The target is a DinB family protein from Bacteroidota, possibly a single domain of it. Its site is a stretch of helices bordered by loops, mixing histidines with hydrophobic and charged side chains.

Target sequence: MDNSHQQLLRNGATLLQDIHDLLTQLSDTSYAKPIPSLSMASLGEHVRHSLGFYECLLEVADGQVVDYDARKRDPLVETQVSQALTCTGNIQDQWHRLNVNKVVYLKHAHGLESTLSRELLNVSEHTLHHMALMSVALIELGLNHVVNDNFGIAPSTLANRQAIQKN

Starting minibinder, 87 residues: MSEEHKIIVEEIDALIRAAEDLYDEMESEGFSSYDIEDIKFLLKSLRNLRDDVKDGKRSSEIARMLAEHHAIFVQSFEDSFARNRGN

All structures and binding effects here are computed and would need confirming by experiment. Each candidate carries a substitution in the binder and is compared with the template, the best design so far.

Problem: Is binding impaired by E37P?

Solution: No, it is predicted to be preserved, and the template stays. Neither glutamate nor proline at this helix 2 position holds a steady target contact. Proline usually strains a helix, but here the binder's hydrogen bonds are merely reshuffled, with Tyr34 replacing Ser33 as the partner of target Asp69.

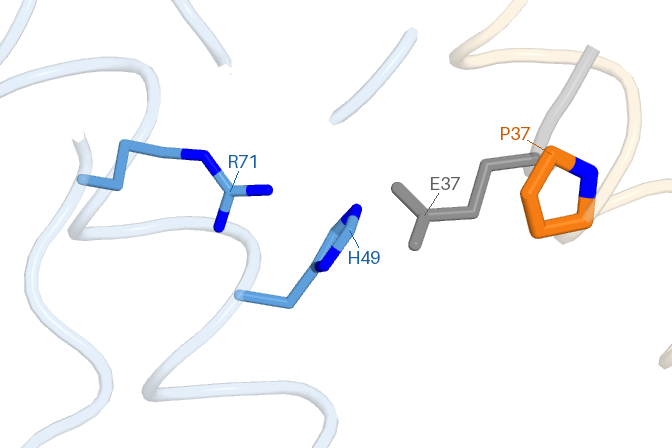
E37P near target His49 and Arg71, with the old side chain gray, the new one orange and target residues blue. Each close-up shows one of several predicted models, with close polar atoms joined by dashes; the text goes by what most predictions agree on, which may be fewer bonds.

Problem: Is there any binding benefit from I72V?

Solution: Yes, a predicted benefit, and this becomes the template. Isoleucine on helix 3 has no steady partner, whereas the smaller valine packs against target Ile153. Binder Tyr34 also gains hydrogen bonds to target Asp69, and binder Asp38 to target His129, so the trimmed side chain may let the whole binder settle better.

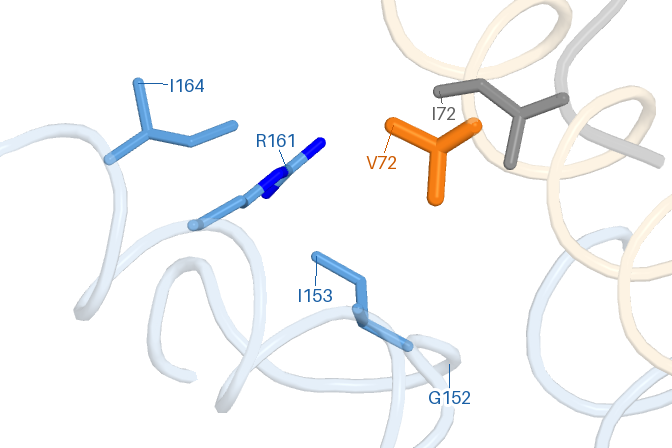
I72V with target Gly152, Ile153, Arg161 and Ile164.

Problem: Would dropping D79Q from the panel mean missing a better binder?

Solution: No, drop it; predicted binding declines. Asp79 on helix 3 hydrogen-bonds to target Thr157, while glutamine finds no lasting partner. The short carboxylate probably suits that hydroxyl better, although binder Tyr34 also loses its bonds to target Asp69.

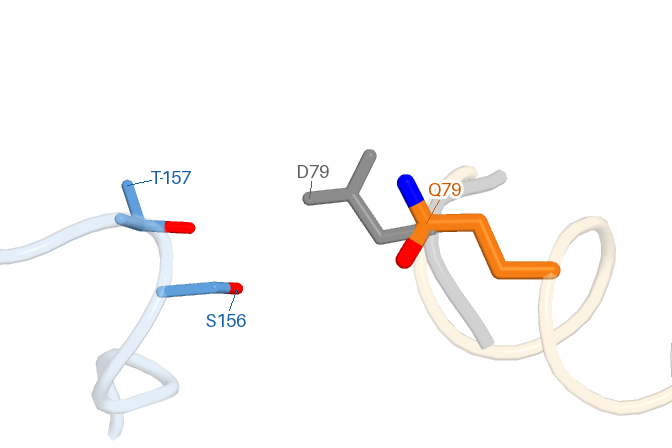
D79Q with target Ser156 and Thr157.

Problem: Judge the Y23D variant: does binding to the target drop?

Solution: Yes, it drops in the model, so the template stays. Neither residue at this helix 1 position engages the target, yet binder Tyr34 again lets go of target Asp69. Replacing an aromatic ring with a charge may disturb the binder's own packing.

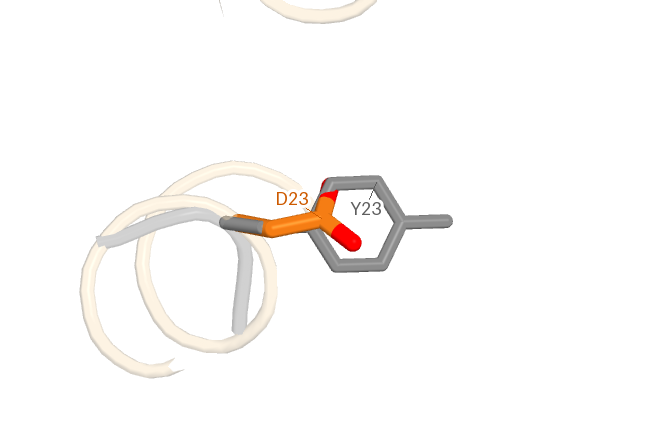
Y23D, with the old binder laid onto the new pose and no target residue close enough to draw.

Problem: Tell me whether L66A affects how the binder binds the target.

Solution: It seems to: predicted binding weakens sharply, and the candidate is rejected. Leu66 on helix 3 rests against target Val136 and Ile139; with alanine, the binder cannot be placed with confidence. A methyl group is probably too small to cover this hydrophobic patch.

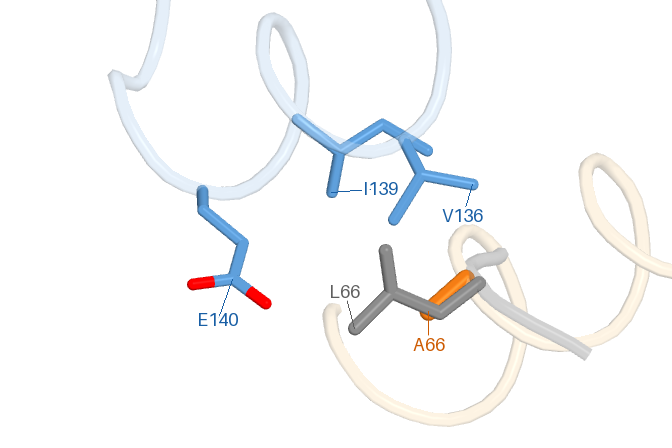
L66A with target Val136, Ile139 and Glu140.

Problem: What would you expect if F77A were tested against the target?

Solution: Expect roughly unchanged binding, so the template keeps Phe77. This helix 3 ring lies against target His129, which alanine only grazes. The contact may be dispensable, or offset by gains such as a hydrogen bond from binder Asp35 to target His126.

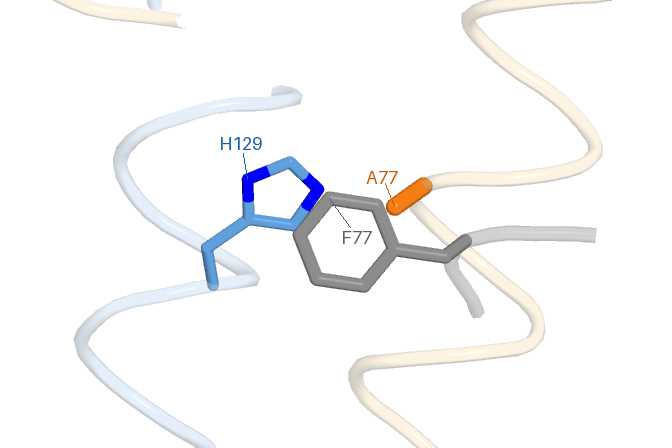
F77A with target His129.

Problem: Does Q75I impair binding?

Solution: Yes, it is predicted to, and Gln75 stays. Glutamine on helix 3 just brushes target Thr157, and isoleucine brushes Thr157 and Asn160. These polar neighbours presumably offer a hydrocarbon little, and the binder also loses hydrogen bonds to target Asp69 and His129.

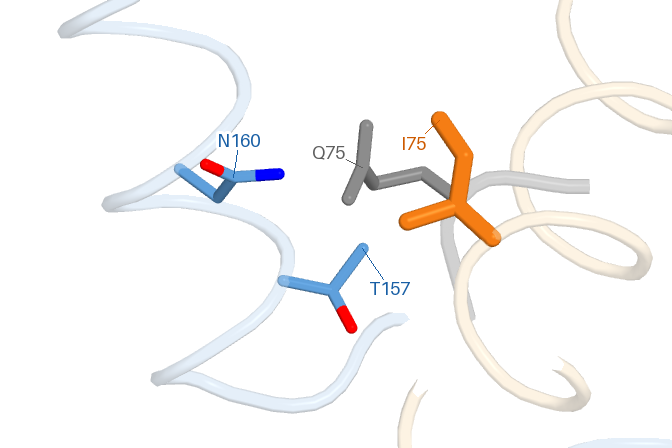
Q75I with target Thr157 and Asn160.

Problem: Does F41W bring any binding benefit?

Solution: Yes, a large predicted benefit, making this the new template. Phenylalanine on helix 2 packs against target Leu133, while tryptophan also reaches target Ala41 and His46. The broader ring appears to fill the space between them. Binder Asn48 and His69 also gain hydrogen bonds to the backbone of target Pro36 and Ala132, respectively.

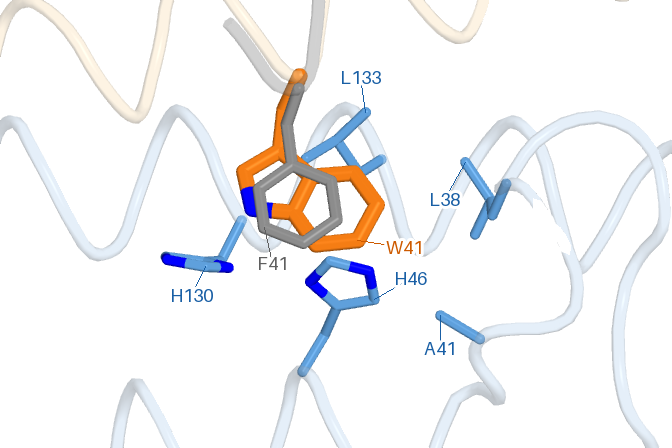
F41W with target Leu38, Ala41, His46, His130 and Leu133.

Problem: If R58Y were left off the panel, would a better binder be missed?

Solution: No, leave it off; modelled binding declines. Arg58, in a binder loop, forms a salt bridge with target Glu140. Tyrosine manages a hydrogen bond to the same residue, but a neutral hydroxyl is probably a poorer partner for its negative charge.

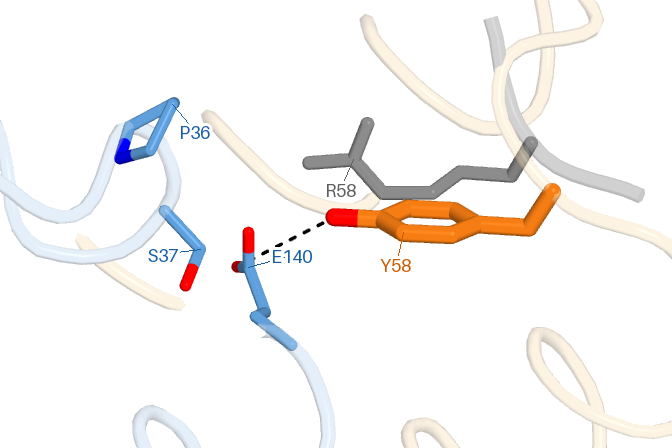
R58Y with target Pro36, Ser37 and Glu140.

Problem: Judge the E68D variant: does binding drop?

Solution: No, it is predicted to climb, and this candidate becomes the template. The helix 3 side chain shortens and keeps its charge, with no steady target contact before or after. The contacts leave this gain unexplained.

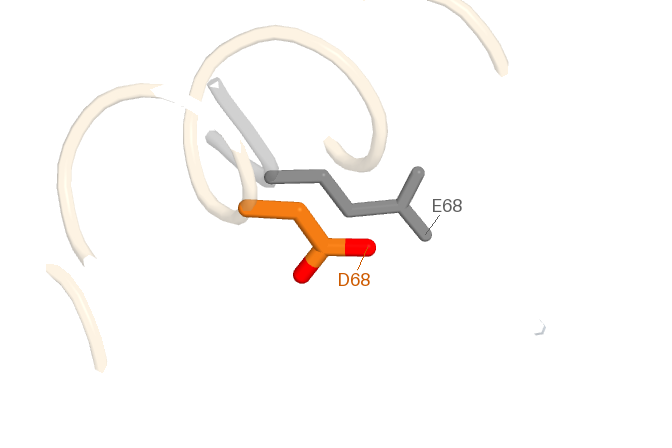
E68D, with no target residue close enough to draw.

Problem: Tell me whether H70Y affects binding.

Solution: It seems to: computed binding weakens, so His70 stays. Both rings pack against target Val136 from helix 3. Tyrosine's extra bulk may fit less comfortably, but the contacts show no clear cause.

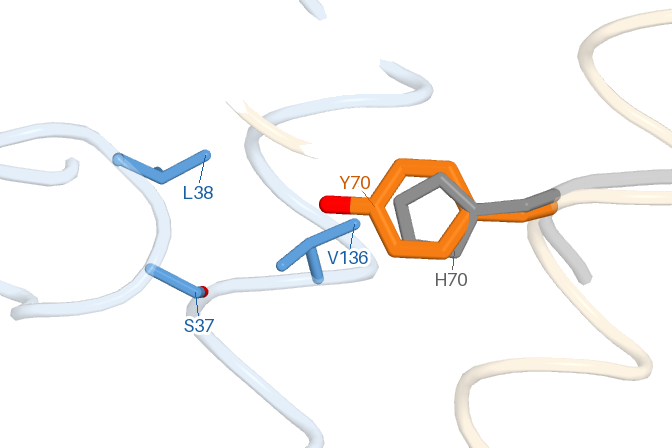
H70Y with target Ser37, Leu38 and Val136.

Problem: What would you expect from applying W41F to the template?

Solution: Expect much weaker binding, so tryptophan stays. In this template Trp41 touches target Leu38, Ala41, His46 and Leu133, and phenylalanine retains only Leu133. The reversal supports the inference that ring size matters here.

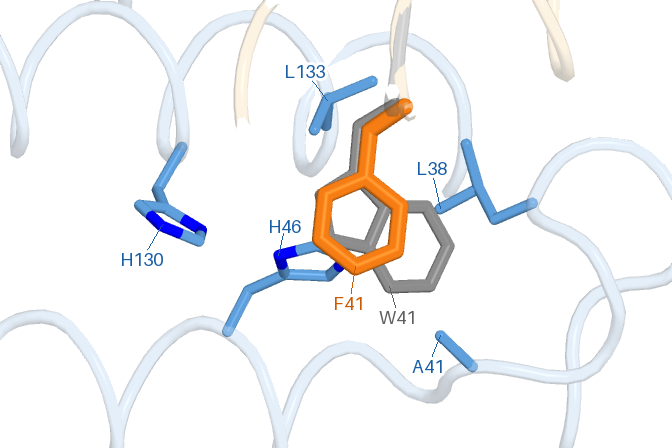
W41F with target Leu38, Ala41, His46, His130 and Leu133.

Problem: Is binding impaired by N48R?

Solution: Yes, impaired in the prediction, and the template is unchanged. Asn48 on helix 2 hydrogen-bonds to target Ser39 and the backbone of Pro36 and Ser37. Arginine holds only Pro36. A compact amide, able to both donate and accept hydrogen bonds, seems better matched to this loop.

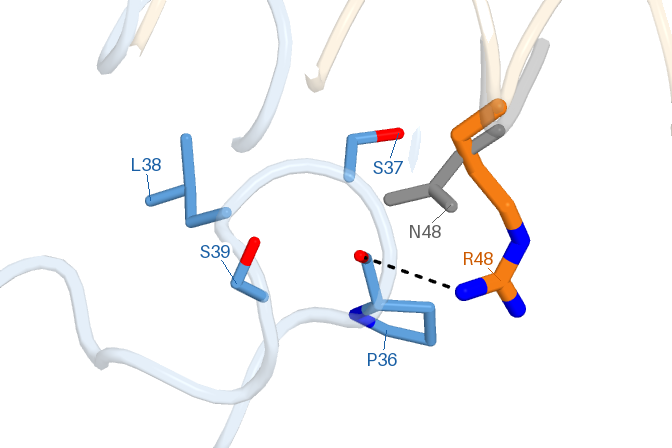
N48R with target Pro36, Ser37, Leu38 and Ser39.

Problem: Any binding benefit from V72D?

Solution: No predicted benefit and no harm, so valine stays. Aspartate gives up packing against target Ile153 but forms a salt bridge with target Arg161. The exchange appears about even, suggesting that a short side chain here can use either neighbour.

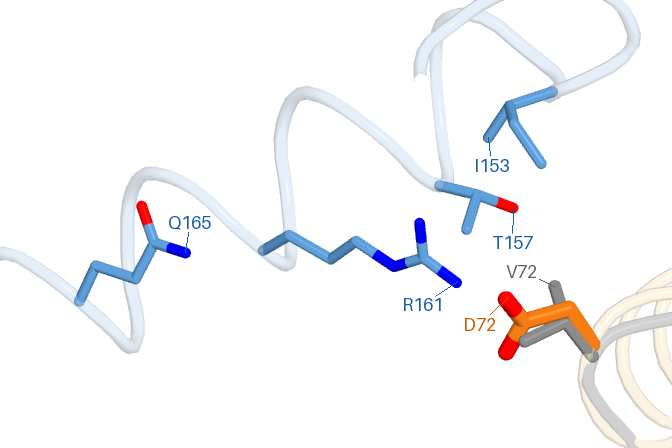
V72D with target Ile153, Thr157, Arg161 and Gln165.

Problem: Would discarding S76G mean missing a better binder?

Solution: No, discard it; predicted binding falls steeply. Ser76 only skims target His129 and Thr157, and glycine has no steady contact. Binder His69 also loses its bond to the backbone of target Ala132. Glycine's flexibility may loosen helix 3, which carries much of the interface.

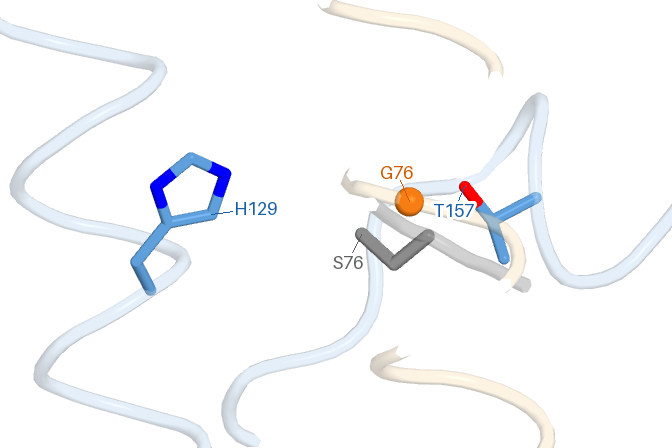
S76G with target His129 and Thr157.

Problem: Judge the E37L variant: does binding to the target drop?

Solution: Yes, it is predicted to drop sharply, and Glu37 stays. Neither side chain has a steady target partner, so the contacts do not explain it. Lost charge alone is an unconvincing reason, since neutral proline was tolerated here on the starting template.

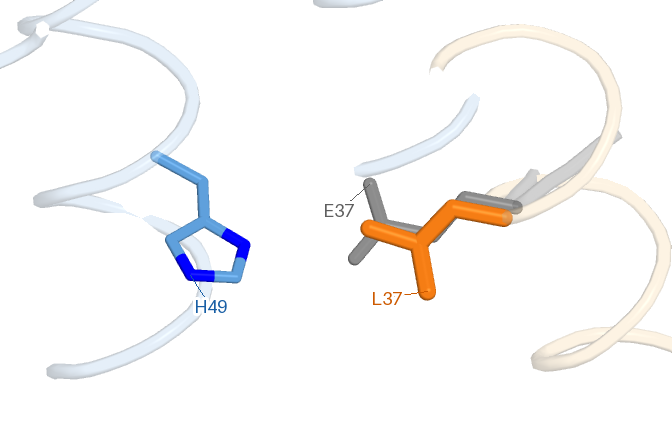
E37L with target His49.

The best design overall carries I72V+F41W+E68D. It is predicted to bind far better than the starting design, with a confidently modelled interface.

Final sequence: MSEEHKIIVEEIDALIRAAEDLYDEMESEGFSSYDIEDIKWLLKSLRNLRDDVKDGKRSSEIARMLADHHAVFVQSFEDSFARNRGN

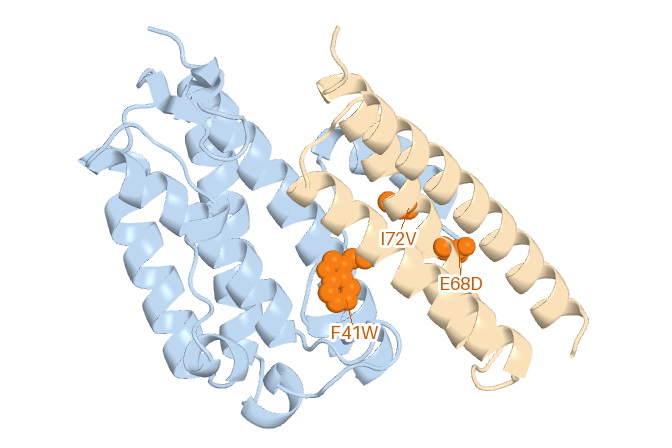
The final complex, with the target pale blue, the binder pale orange and side chains that differ from the start as orange spheres.

For this target, the predictions favor a broad aromatic ring at binder position 41, spanning target Leu38, Ala41, His46 and Leu133, and a substantial hydrophobic side chain at 66, covering target Val136 and Ile139. Around these they favor matched polar partners: binder Asn48 for the target's Pro36–Ser39 loop, Arg58 for target Glu140, and Asp79 for target Thr157. Binder position 72 suits a short side chain, either valine or aspartate, and aspartate is preferred at 68 for unclear reasons.

Binder Tyr34, Asp38, His69 and Phe73 also carry the modelled interface, as does Arg83 through a salt bridge to target Glu125, though none was substituted. The ring of binder Phe77 appears optional.

In the binder, the predictions argue against shrinking 41 or 66, lengthening 48 or 79, and removing the charge at 58. They also disfavor tyrosine at 70, isoleucine at 75, glycine at 76, aspartate at 23 and leucine at 37, the last two showing that a position can matter without any steady target contact.